Designing a minibinder against a DUF4412 domain-containing protein

The surface covered by this binder ran from a set of beta strands, across neighbouring loops, to a helix near the target's C-terminus. The target was a DUF4412 domain-containing protein from Flavobacteriia, and the binder was a three-helix protein of 68 residues.

Target sequence: MRYFLLALLLSLFITSGFSQNKGSFSGELTYEIERVDKKDTVRSFMIIYAKDSLLRVVNFNSITGKQELIKHLRLNRSYLLVESDQQNFAVRTNEHLIIDTLENYSFKKQKGTRKIAEIKVKKLRVKHKEISEDLTFYYTKSISSKYANIYKNLPGLPLLFYVPTADGLLKYTLKELKNNNPPLDLFMIPQGYEIISFEEFKNKFLNPSEQENKK

Starting binder sequence: MSKTFKKFRKKLRELIELIEKMPNGKIKKRLLIFLAIVMMMERFFGIDPKELDKLLEEILDFLEKLKK

This is the structural model for those sequences.
Amino acid sequence: MRYFLLALLLSLFITSGFSQNKGSFSGELTYEIERVDKKDTVRSFMIIYAKDSLLRVVNFNSITGKQELIKHLRLNRSYLLVESDQQNFAVRTNEHLIIDTLENYSFKKQKGTRKIAEIKVKKLRVKHKEISEDLTFYYTKSISSKYANIYKNLPGLPLLFYVPTADGLLKYTLKELKNNNPPLDLFMIPQGYEIISFEEFKNKFLNPSEQENKK
Amino acid sequence: MSKTFKKFRKKLRELIELIEKMPNGKIKKRLLIFLAIVMMMERFFGIDPKELDKLLEEILDFLEKLKK
Repeated sequence: MRYFLLALLLSLFITSGFSQNKGSFSGELTYEIERVDKKDTVRSFMIIYAKDSLLRVVNFNSITGKQELIKHLRLNRSYLLVESDQQNFAVRTNEHLIIDTLENYSFKKQKGTRKIAEIKVKKLRVKHKEISEDLTFYYTKSISSKYANIYKNLPGLPLLFYVPTADGLLKYTLKELKNNNPPLDLFMIPQGYEIISFEEFKNKFLNPSEQENKK
Repeated sequence: MSKTFKKFRKKLRELIELIEKMPNGKIKKRLLIFLAIVMMMERFFGIDPKELDKLLEEILDFLEKLKK
């Protein structure tokens, strides 16, 4: 409690005095993930580590384990970390396959404020092509939306938002924000990982059986 | 939930069931890894549902060719 109140006060003071840094952020964002249309006991989290233009996104599910993505925003590159028995890979994702465009959603600012994770947030009404009903998001202007893993065109970082997925509608809620300076090594591809393009990985996947089945 | 995602979810479930019936080995492992990557791209990147559907159809077509 005491640390959280102090962190909140520092955040408010920093945002009022330093928001002109154009949304440069270094720290950690921890989101809890819930399924909206189906209740279960599975706990899911997303942690975003940020260092200015470098991101490491960690998605943790108590059943499926840890999934990690390294993003280099200035180079517009992303690496999905894949572990296997014989070789680990950093799979470079193809940007044109991954779209967070205005064509998929629109939004309108609404009156009203509240607090999420002790941070004052503003209200958005969001329409998404894949969601039949309007949804309420909450965001802060003190951190750029570029630090959101998706919804990069919002007027600020979303602290409560929804994502339509194959698992259903997922609700993300920020539980913790840490203003710190994660070490640079966290944003580098780990030693022993082979960098491979997504297309090369896909092609190997779709043609492994003929050669490998010949035992 | 949107019709697009319900269709995608059905395909995903069918694909998982087909892969789980395969004998354990390198091919099954690689298919499960690739499927995990497709699911992570959906969650991390918000990939276009049409591109997700296309990727799943490629896997299904590959599995059907394996049976023949």

All structures and outcomes here came from computation, not from experiment. Substitutions were always in the binder, and the partners they touched were target residues.

The first trial was Met1Asn/Lys26Asn. The binder's N-terminal Met1 lay against target Gly168, and Lys26, in helix 2, against Glu212. With both substitutions in place, predicted binding roughly matched that of the starting design, which was kept. The asparagines only grazed the target, suggesting that neither original contact mattered much at this stage.

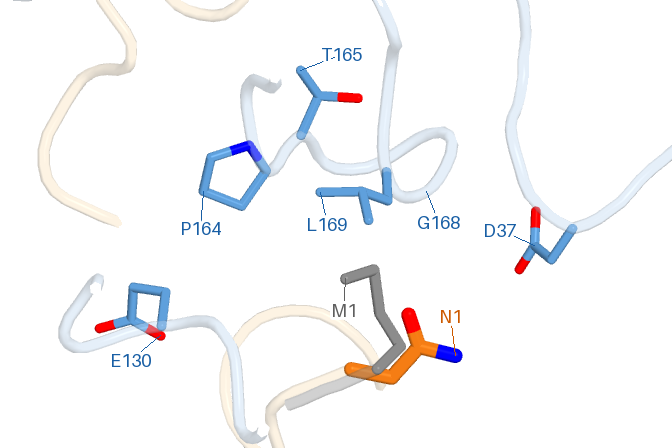
Met1Asn, with the old side chain gray, the new one orange, and target residues including Glu130 and Gly168 blue. Here and below, any dashes link polar atoms that lie close in one sampled model; some don't hold up in repeat predictions, and the text doesn't count them.

The second trial was Leu31Ile/Phe34His/Ile59Ala. Phe34, in helix 2, sat among target Phe198, Phe201, Lys202 and Phe205, while the other two had no stable partners. The variant's modelled binding was judged worse, and it was dropped. No reliable pose emerged, but polar histidine may have suited that aromatic cluster poorly.

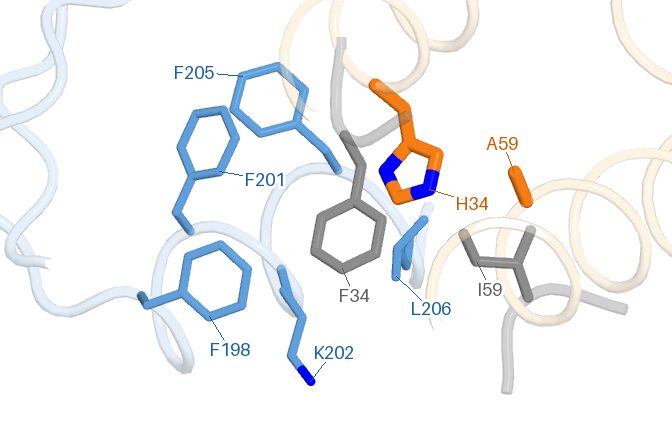
Phe34His/Ile59Ala, with target Phe198, Phe201 and Phe205.

The third trial, Arg30Asn/Phe45Tyr, changed two helix 2 residues. Arg30 touched target Phe205, and Phe45 touched Leu69, Thr93 and Ile98. Predicted affinity improved greatly, making this the best design so far. Asn30 still met Phe205, while Tyr45 stayed against Leu69 and Thr93 and added a hydrogen bond to Thr93. A hydroxyl finding a partner while the ring stayed packed could explain the gain, although neither substitution was tested alone.

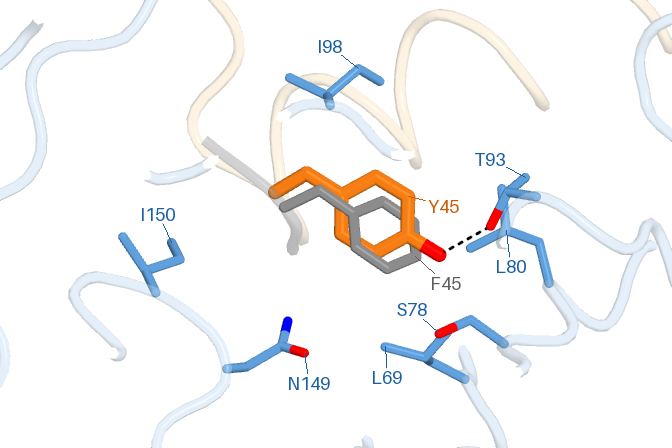
Phe45Tyr, with target Leu69, Ser78 and Thr93.

The fourth trial was Ile37Ala/Phe44Glu/Ile47Leu. In helix 2, Ile37 touched target Val91, Phe198 and Phe201, and Phe44 covered strand residues including Val57, Leu69 and Leu80. Ile47, in the following loop, brushed Ile98. So changed, the binder was predicted to outperform the best design so far, and replaced it. Ala37 retained Phe201, Leu47 remained peripheral, and Glu44 formed a salt bridge with target Lys71. That charge pairing may have outweighed the lost hydrophobic contact.

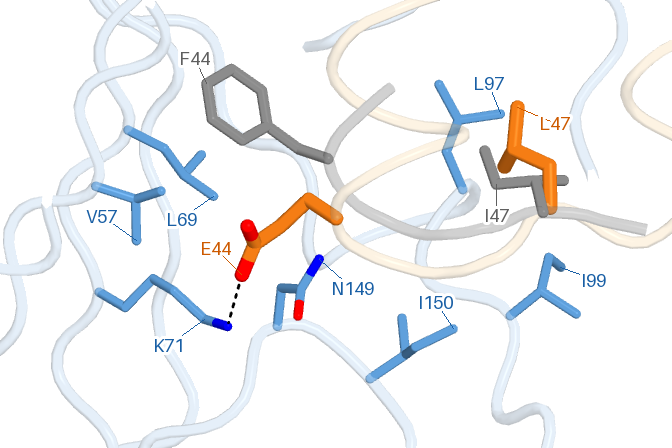
Phe44Glu/Ile47Leu, with target Leu69, Lys71 and Leu97.

The fifth trial was Phe5Glu/Phe34Asp/Leu52Val. Phe5, in helix 1, rested on target Glu130, Pro164 and Thr165, Phe34 occupied the aromatic cluster, and Leu52, in helix 3, grazed Ala166. Computed binding was judged far worse, and the variant was discarded. It could not be placed reliably. Putting one carboxylate beside Glu130 and another among phenylalanines plausibly brought both repulsion and the cost of burying a charge.

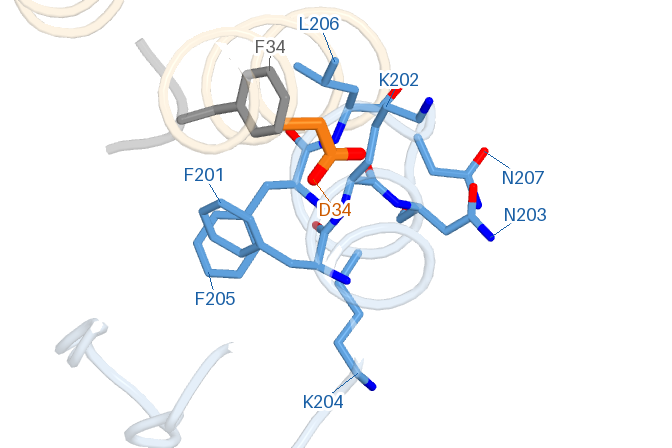
Phe34Asp, with the variant laid onto the earlier design's pose, near target Phe201, Lys202 and Leu206.

The sixth trial was Arg9Gln/Ala36Val. Arg9, in helix 1, formed a salt bridge with target Asp37 but also approached the positive Arg35 and Lys38. Ala36, in helix 2, touched Thr64 and made a backbone hydrogen bond to Gln67. Predicted affinity was essentially unaltered, so neither substitution was kept. Gln9 lay against Ala166 and Gly168, and Val36 against Thr64 and Gln67. Losing attraction and repulsion together may have evened out.

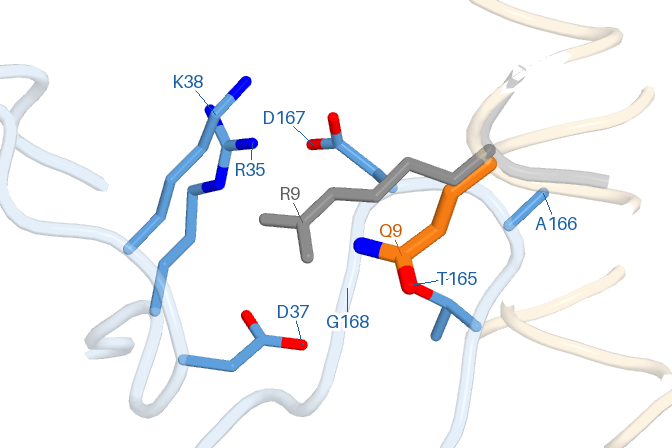
Arg9Gln, with target Arg35, Asp37, Lys38 and Ala166.

The seventh trial was Met41Pro/Asp48Asn/Glu51Arg. Met41, in helix 2, touched target Thr93 and Phe198, while loop residue Asp48 and helix 3 residue Glu51 both met Ile99. With these substitutions, the binder was predicted to fall far below the best design so far. Pro41 touched Leu80 instead, and both Ile99 contacts disappeared. Proline cannot donate a backbone hydrogen bond, so it may also have distorted the main binding helix.

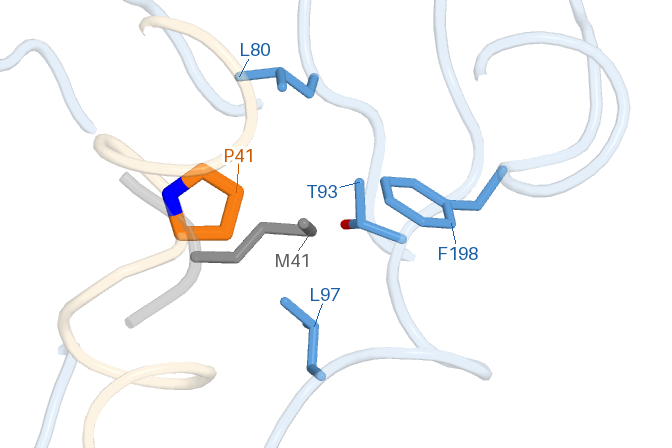
Met41Pro, with target Leu80, Thr93 and Phe198.

The eighth trial was Met40Val/Glu42Arg/Leu47Ile. In helix 2, Met40 touched target Asn59 and Gln67, while Glu42 lay against Thr165 and hydrogen-bonded to the Ala166 backbone. Leu47 skimmed Leu97 and Ile99. The variant's modelled binding was judged worse, and it was set aside. Val40 kept Gln67, Ile47 met Leu97, and Arg42 paired with Glu130, which lost contacts with binder Ser2 and Phe5. The new salt bridge may have cost more than it supplied.

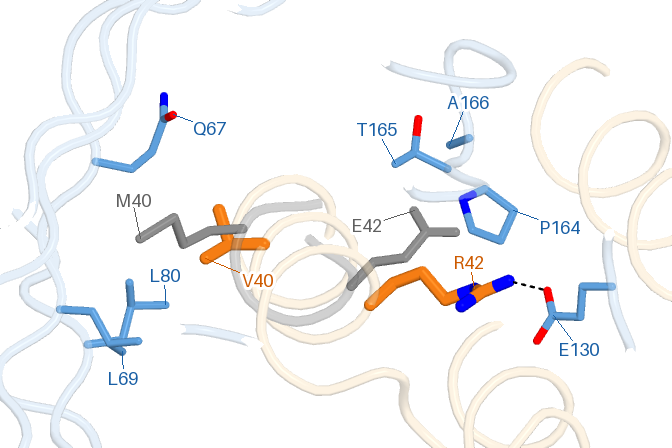
Met40Val/Glu42Arg, with target Gln67, Glu130 and Ala166.

The ninth trial was Lys26Tyr/Phe34Trp. Lys26 scarcely reached target Gln86, whereas Phe34 nestled among Phe198, Phe201, Lys202 and Leu206. Predicted affinity was severely compromised, and the pair was dropped. There was no dependable pose to explain why. Tryptophan may have been too large, which, alongside the histidine and aspartate results, suggested a site selective for both size and hydrophobicity.

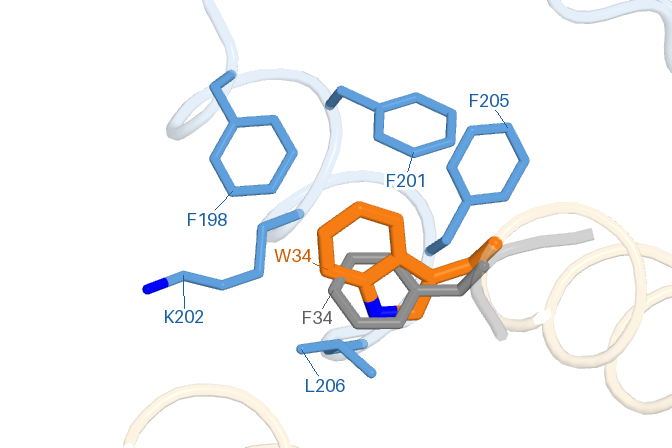
Phe34Trp, with target Phe198, Phe201 and Leu206.

The tenth trial was Met1Gln/Asn30His/Leu52Glu. Met1 now touched target Gly168 and Leu169 and made a backbone hydrogen bond to Ser132. Asn30 met Phe205, and Leu52 grazed Ala166. This binder was predicted to underperform the best design so far by a wide margin. His30 kept Phe205, but Gln1 and Glu52 had no lasting partners, and binder Ser2 lost its hydrogen bonds to target Glu130. Release of the N-terminus may have contributed.

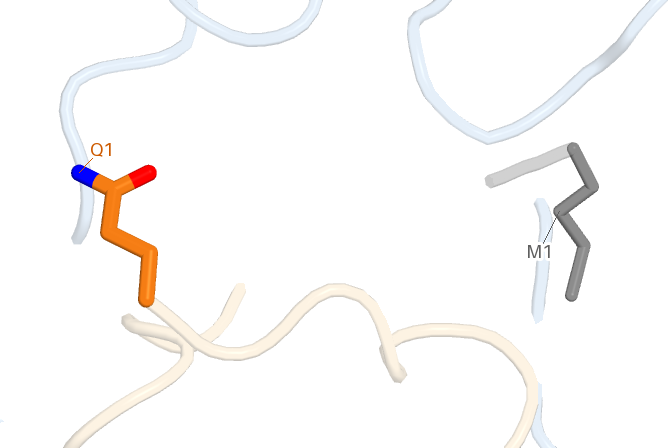
Met1Gln, with the old binder laid onto the new pose and no target residue near enough to draw.

The eleventh trial was Ser2Leu/Ala37Leu/Glu44Trp. Ser2, just ahead of helix 1, hydrogen-bonded to target Glu130, Ala37 touched Phe201, and Glu44 paired with Lys71. Computed binding was judged far worse, and nothing was carried forward. Leu37 and Trp44 both reached more of the target, but the salt bridge vanished and Leu2 kept only the backbone bond to Glu130. Extra bulk apparently could not replace those polar interactions.

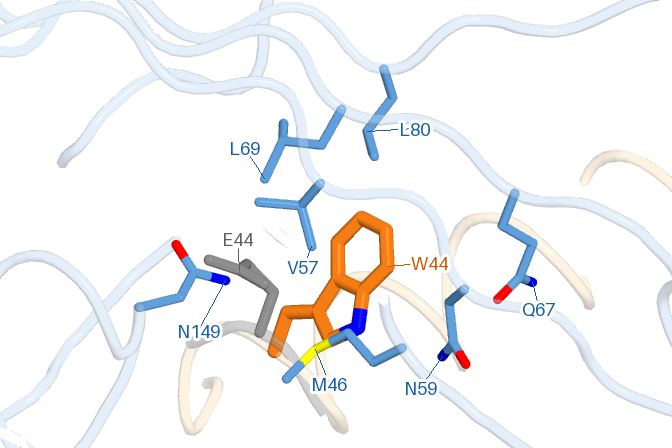
Glu44Trp, with target Val57, Asn59, Gln67 and Leu69.

The twelfth trial was Arg9Met/Glu42Leu/Glu58Asp. Arg9 paired with target Asp37, Glu42 held the Ala166 backbone, and Glu58, in helix 3, paired with Lys202. Predicted affinity fell sharply, and the variant was discarded. Met9 lay on Thr165 and Ala166, and Asp58 preserved its salt bridge, but Leu42 had no stable contact. As with arginine at position 42, losing the glutamate's hydrogen bond was a likely cost.

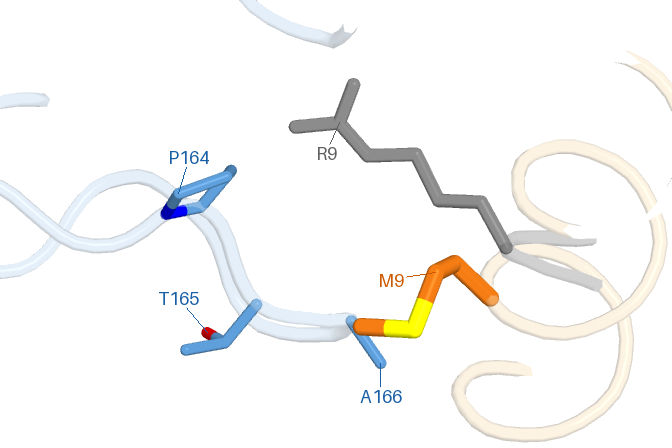
Arg9Met, with the old binder laid onto the new pose, near target Pro164, Thr165 and Ala166.

The thirteenth trial was Arg9Met/Gly25Pro/Met40Thr. Arg9 sat among target Arg35, Asp37 and Lys38, Gly25 had no steady partner at the start of helix 2, and Met40 touched Asn59 and Gln67. With these in place, the binder was predicted to outperform the best design so far, and succeeded it. Met9 settled on Ala166 and Gly168, Thr40 met Gln67 and Leu69, and Pro25 stayed off the interface. Relief of charge repulsion or a stiffer helix start may have helped. Arg9Met thus looked unlikely to explain the preceding loss by itself.

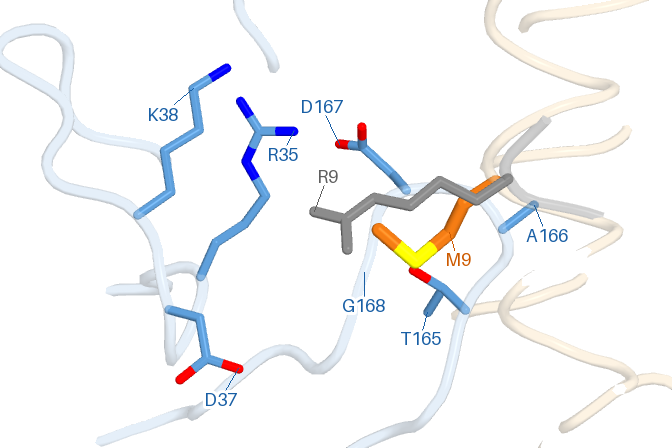
Arg9Met, with target Arg35, Lys38, Ala166 and Gly168.

The fourteenth trial was Met1Phe/Leu12Trp. Met1 touched target Pro164, Gly168 and Leu169, and Leu12, in helix 1, touched Ala166 and Asp167. The variant's modelled binding was judged worse, and it was not kept. Phe1 retained the same partners, but Trp12 lost Asp167, and binder Met39 lost both Thr64 and Asp167. The larger rings may have disturbed the fit around this target loop.

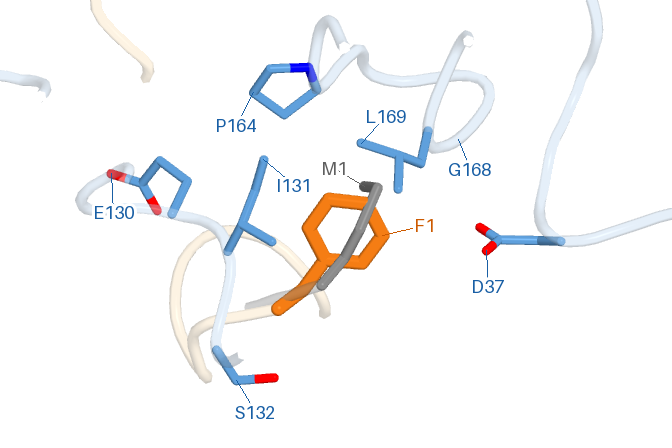
Met1Phe, with target Pro164, Gly168 and Leu169.

The fifteenth trial was Met1Asp/Met39Gln/Asp48Glu. Met1 lay on that same patch, Met39 reached from helix 2 to target Thr64 and Asp167, and Asp48 touched Ile99. Predicted affinity was compromised, so the best design so far stood. Asp1 disengaged, Gln39 made only glancing contacts, Glu48 shifted to Ile98, and binder Ser2 again lost target Glu130. Polar replacements probably packed less well than the two methionines.

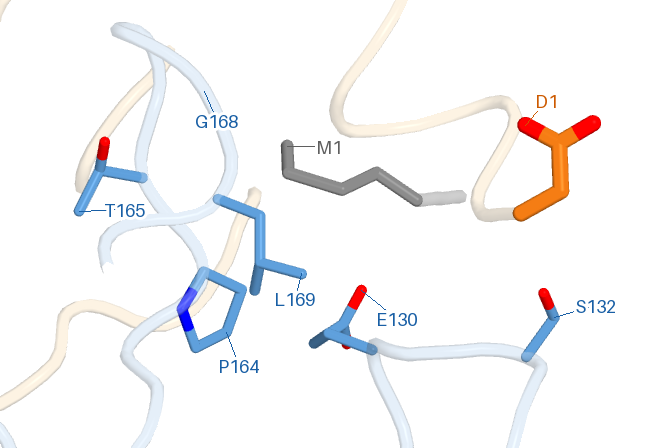
Met1Asp, with target Glu130, Pro164 and Leu169.

The sixteenth trial was Met1His/Ile16Ala/Phe62Gln. Met1 covered the target's Pro164 patch, Ile16 in helix 1 touched Ile63, and Phe62 in helix 3 touched Leu206, Asn207 and Pro208. The resulting binder was predicted to underperform the best design so far. His1 only brushed Ser132, Ala16 lost Ile63, and Gln62 retained just Leu206, hydrogen-bonding to its backbone. Reduced packing at any of these sites could have been responsible.

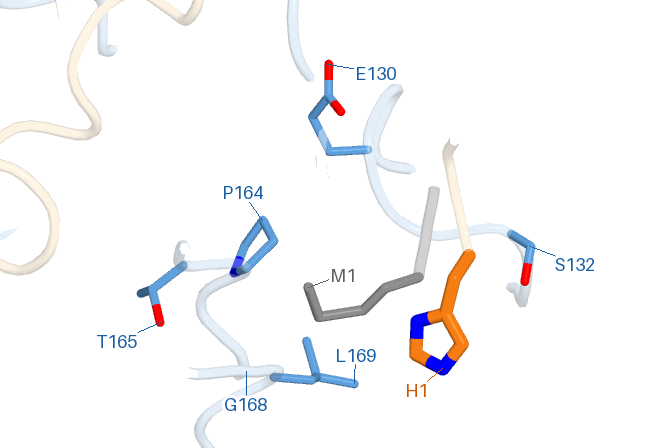
Met1His, with target Ser132, Pro164 and Gly168.

The seventeenth trial was Met39Asn/Glu42Leu/Asp48Tyr. Met39 touched target Thr64 and Asp167, Glu42 held Thr165 and Ala166, and Asp48 met Ile99. Computed binding was judged far worse, and the variant was dropped. Tyr48 hydrogen-bonded to the Pro164 backbone, but Asn39 hardly reached Ala166 and Leu42 again found no partner. A weakened hold on the target's Ala166 loop was the likely reason.

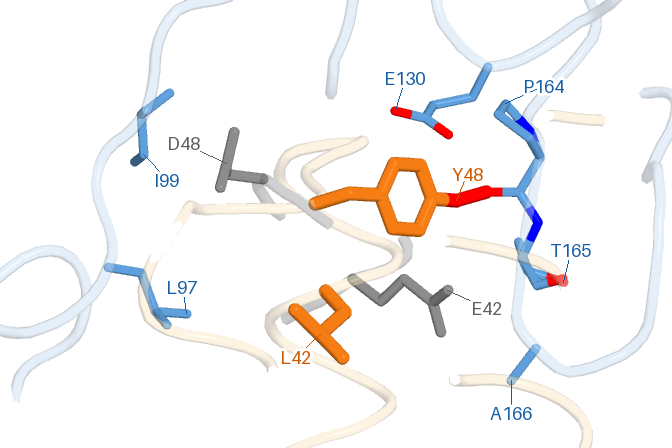
Glu42Leu/Asp48Tyr, with target Ile99, Pro164 and Ala166.

The best design overall came from the thirteenth trial. It carried Arg9Met/Gly25Pro/Arg30Asn/Ile37Ala/Met40Thr/Phe44Glu/Phe45Tyr/Ile47Leu, had a confidently modelled interface, and was predicted to bind far better than the start.

Final binder sequence: MSKTFKKFMKKLRELIELIEKMPNPKIKKNLLIFLAAVMTMEREYGLDPKELDKLLEEILDFLEKLKK

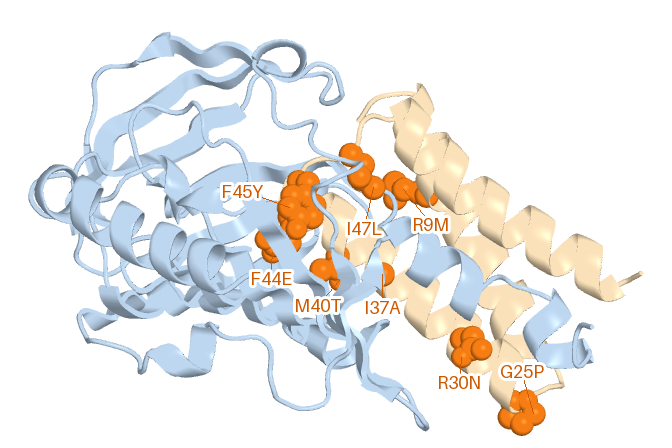
The final complex, with the target pale blue, the binder pale orange, and side chains that differ from the start as orange spheres.

For this target, the predictions favored hydrophobic packing combined with well-placed polar groups, although every position's role was inferred from grouped substitutions. Helix 2 carried the core of the interface. Binder Phe34 fitted against target Phe198 and Phe201, with Met41 also on Phe198. Binder Glu42 hydrogen-bonded to the target's Ala166 backbone, Glu44 paired with Lys71, and Tyr45 hydrogen-bonded to Ser78 and Thr93.

Around that core, the predictions favored nonpolar side chains at binder positions 1, 5, 9, 12 and 39, along the target's Pro164 to Leu169 stretch, and at positions 16 and 62, with serine at position 2 holding target Glu130. They disfavored polar or oversized residues at binder position 34, proline at 41, replacement of the glutamate at 42, and tryptophan at 12 or 44. Added bulk or a new salt bridge did not improve predicted binding when established polar contacts were given up in exchange.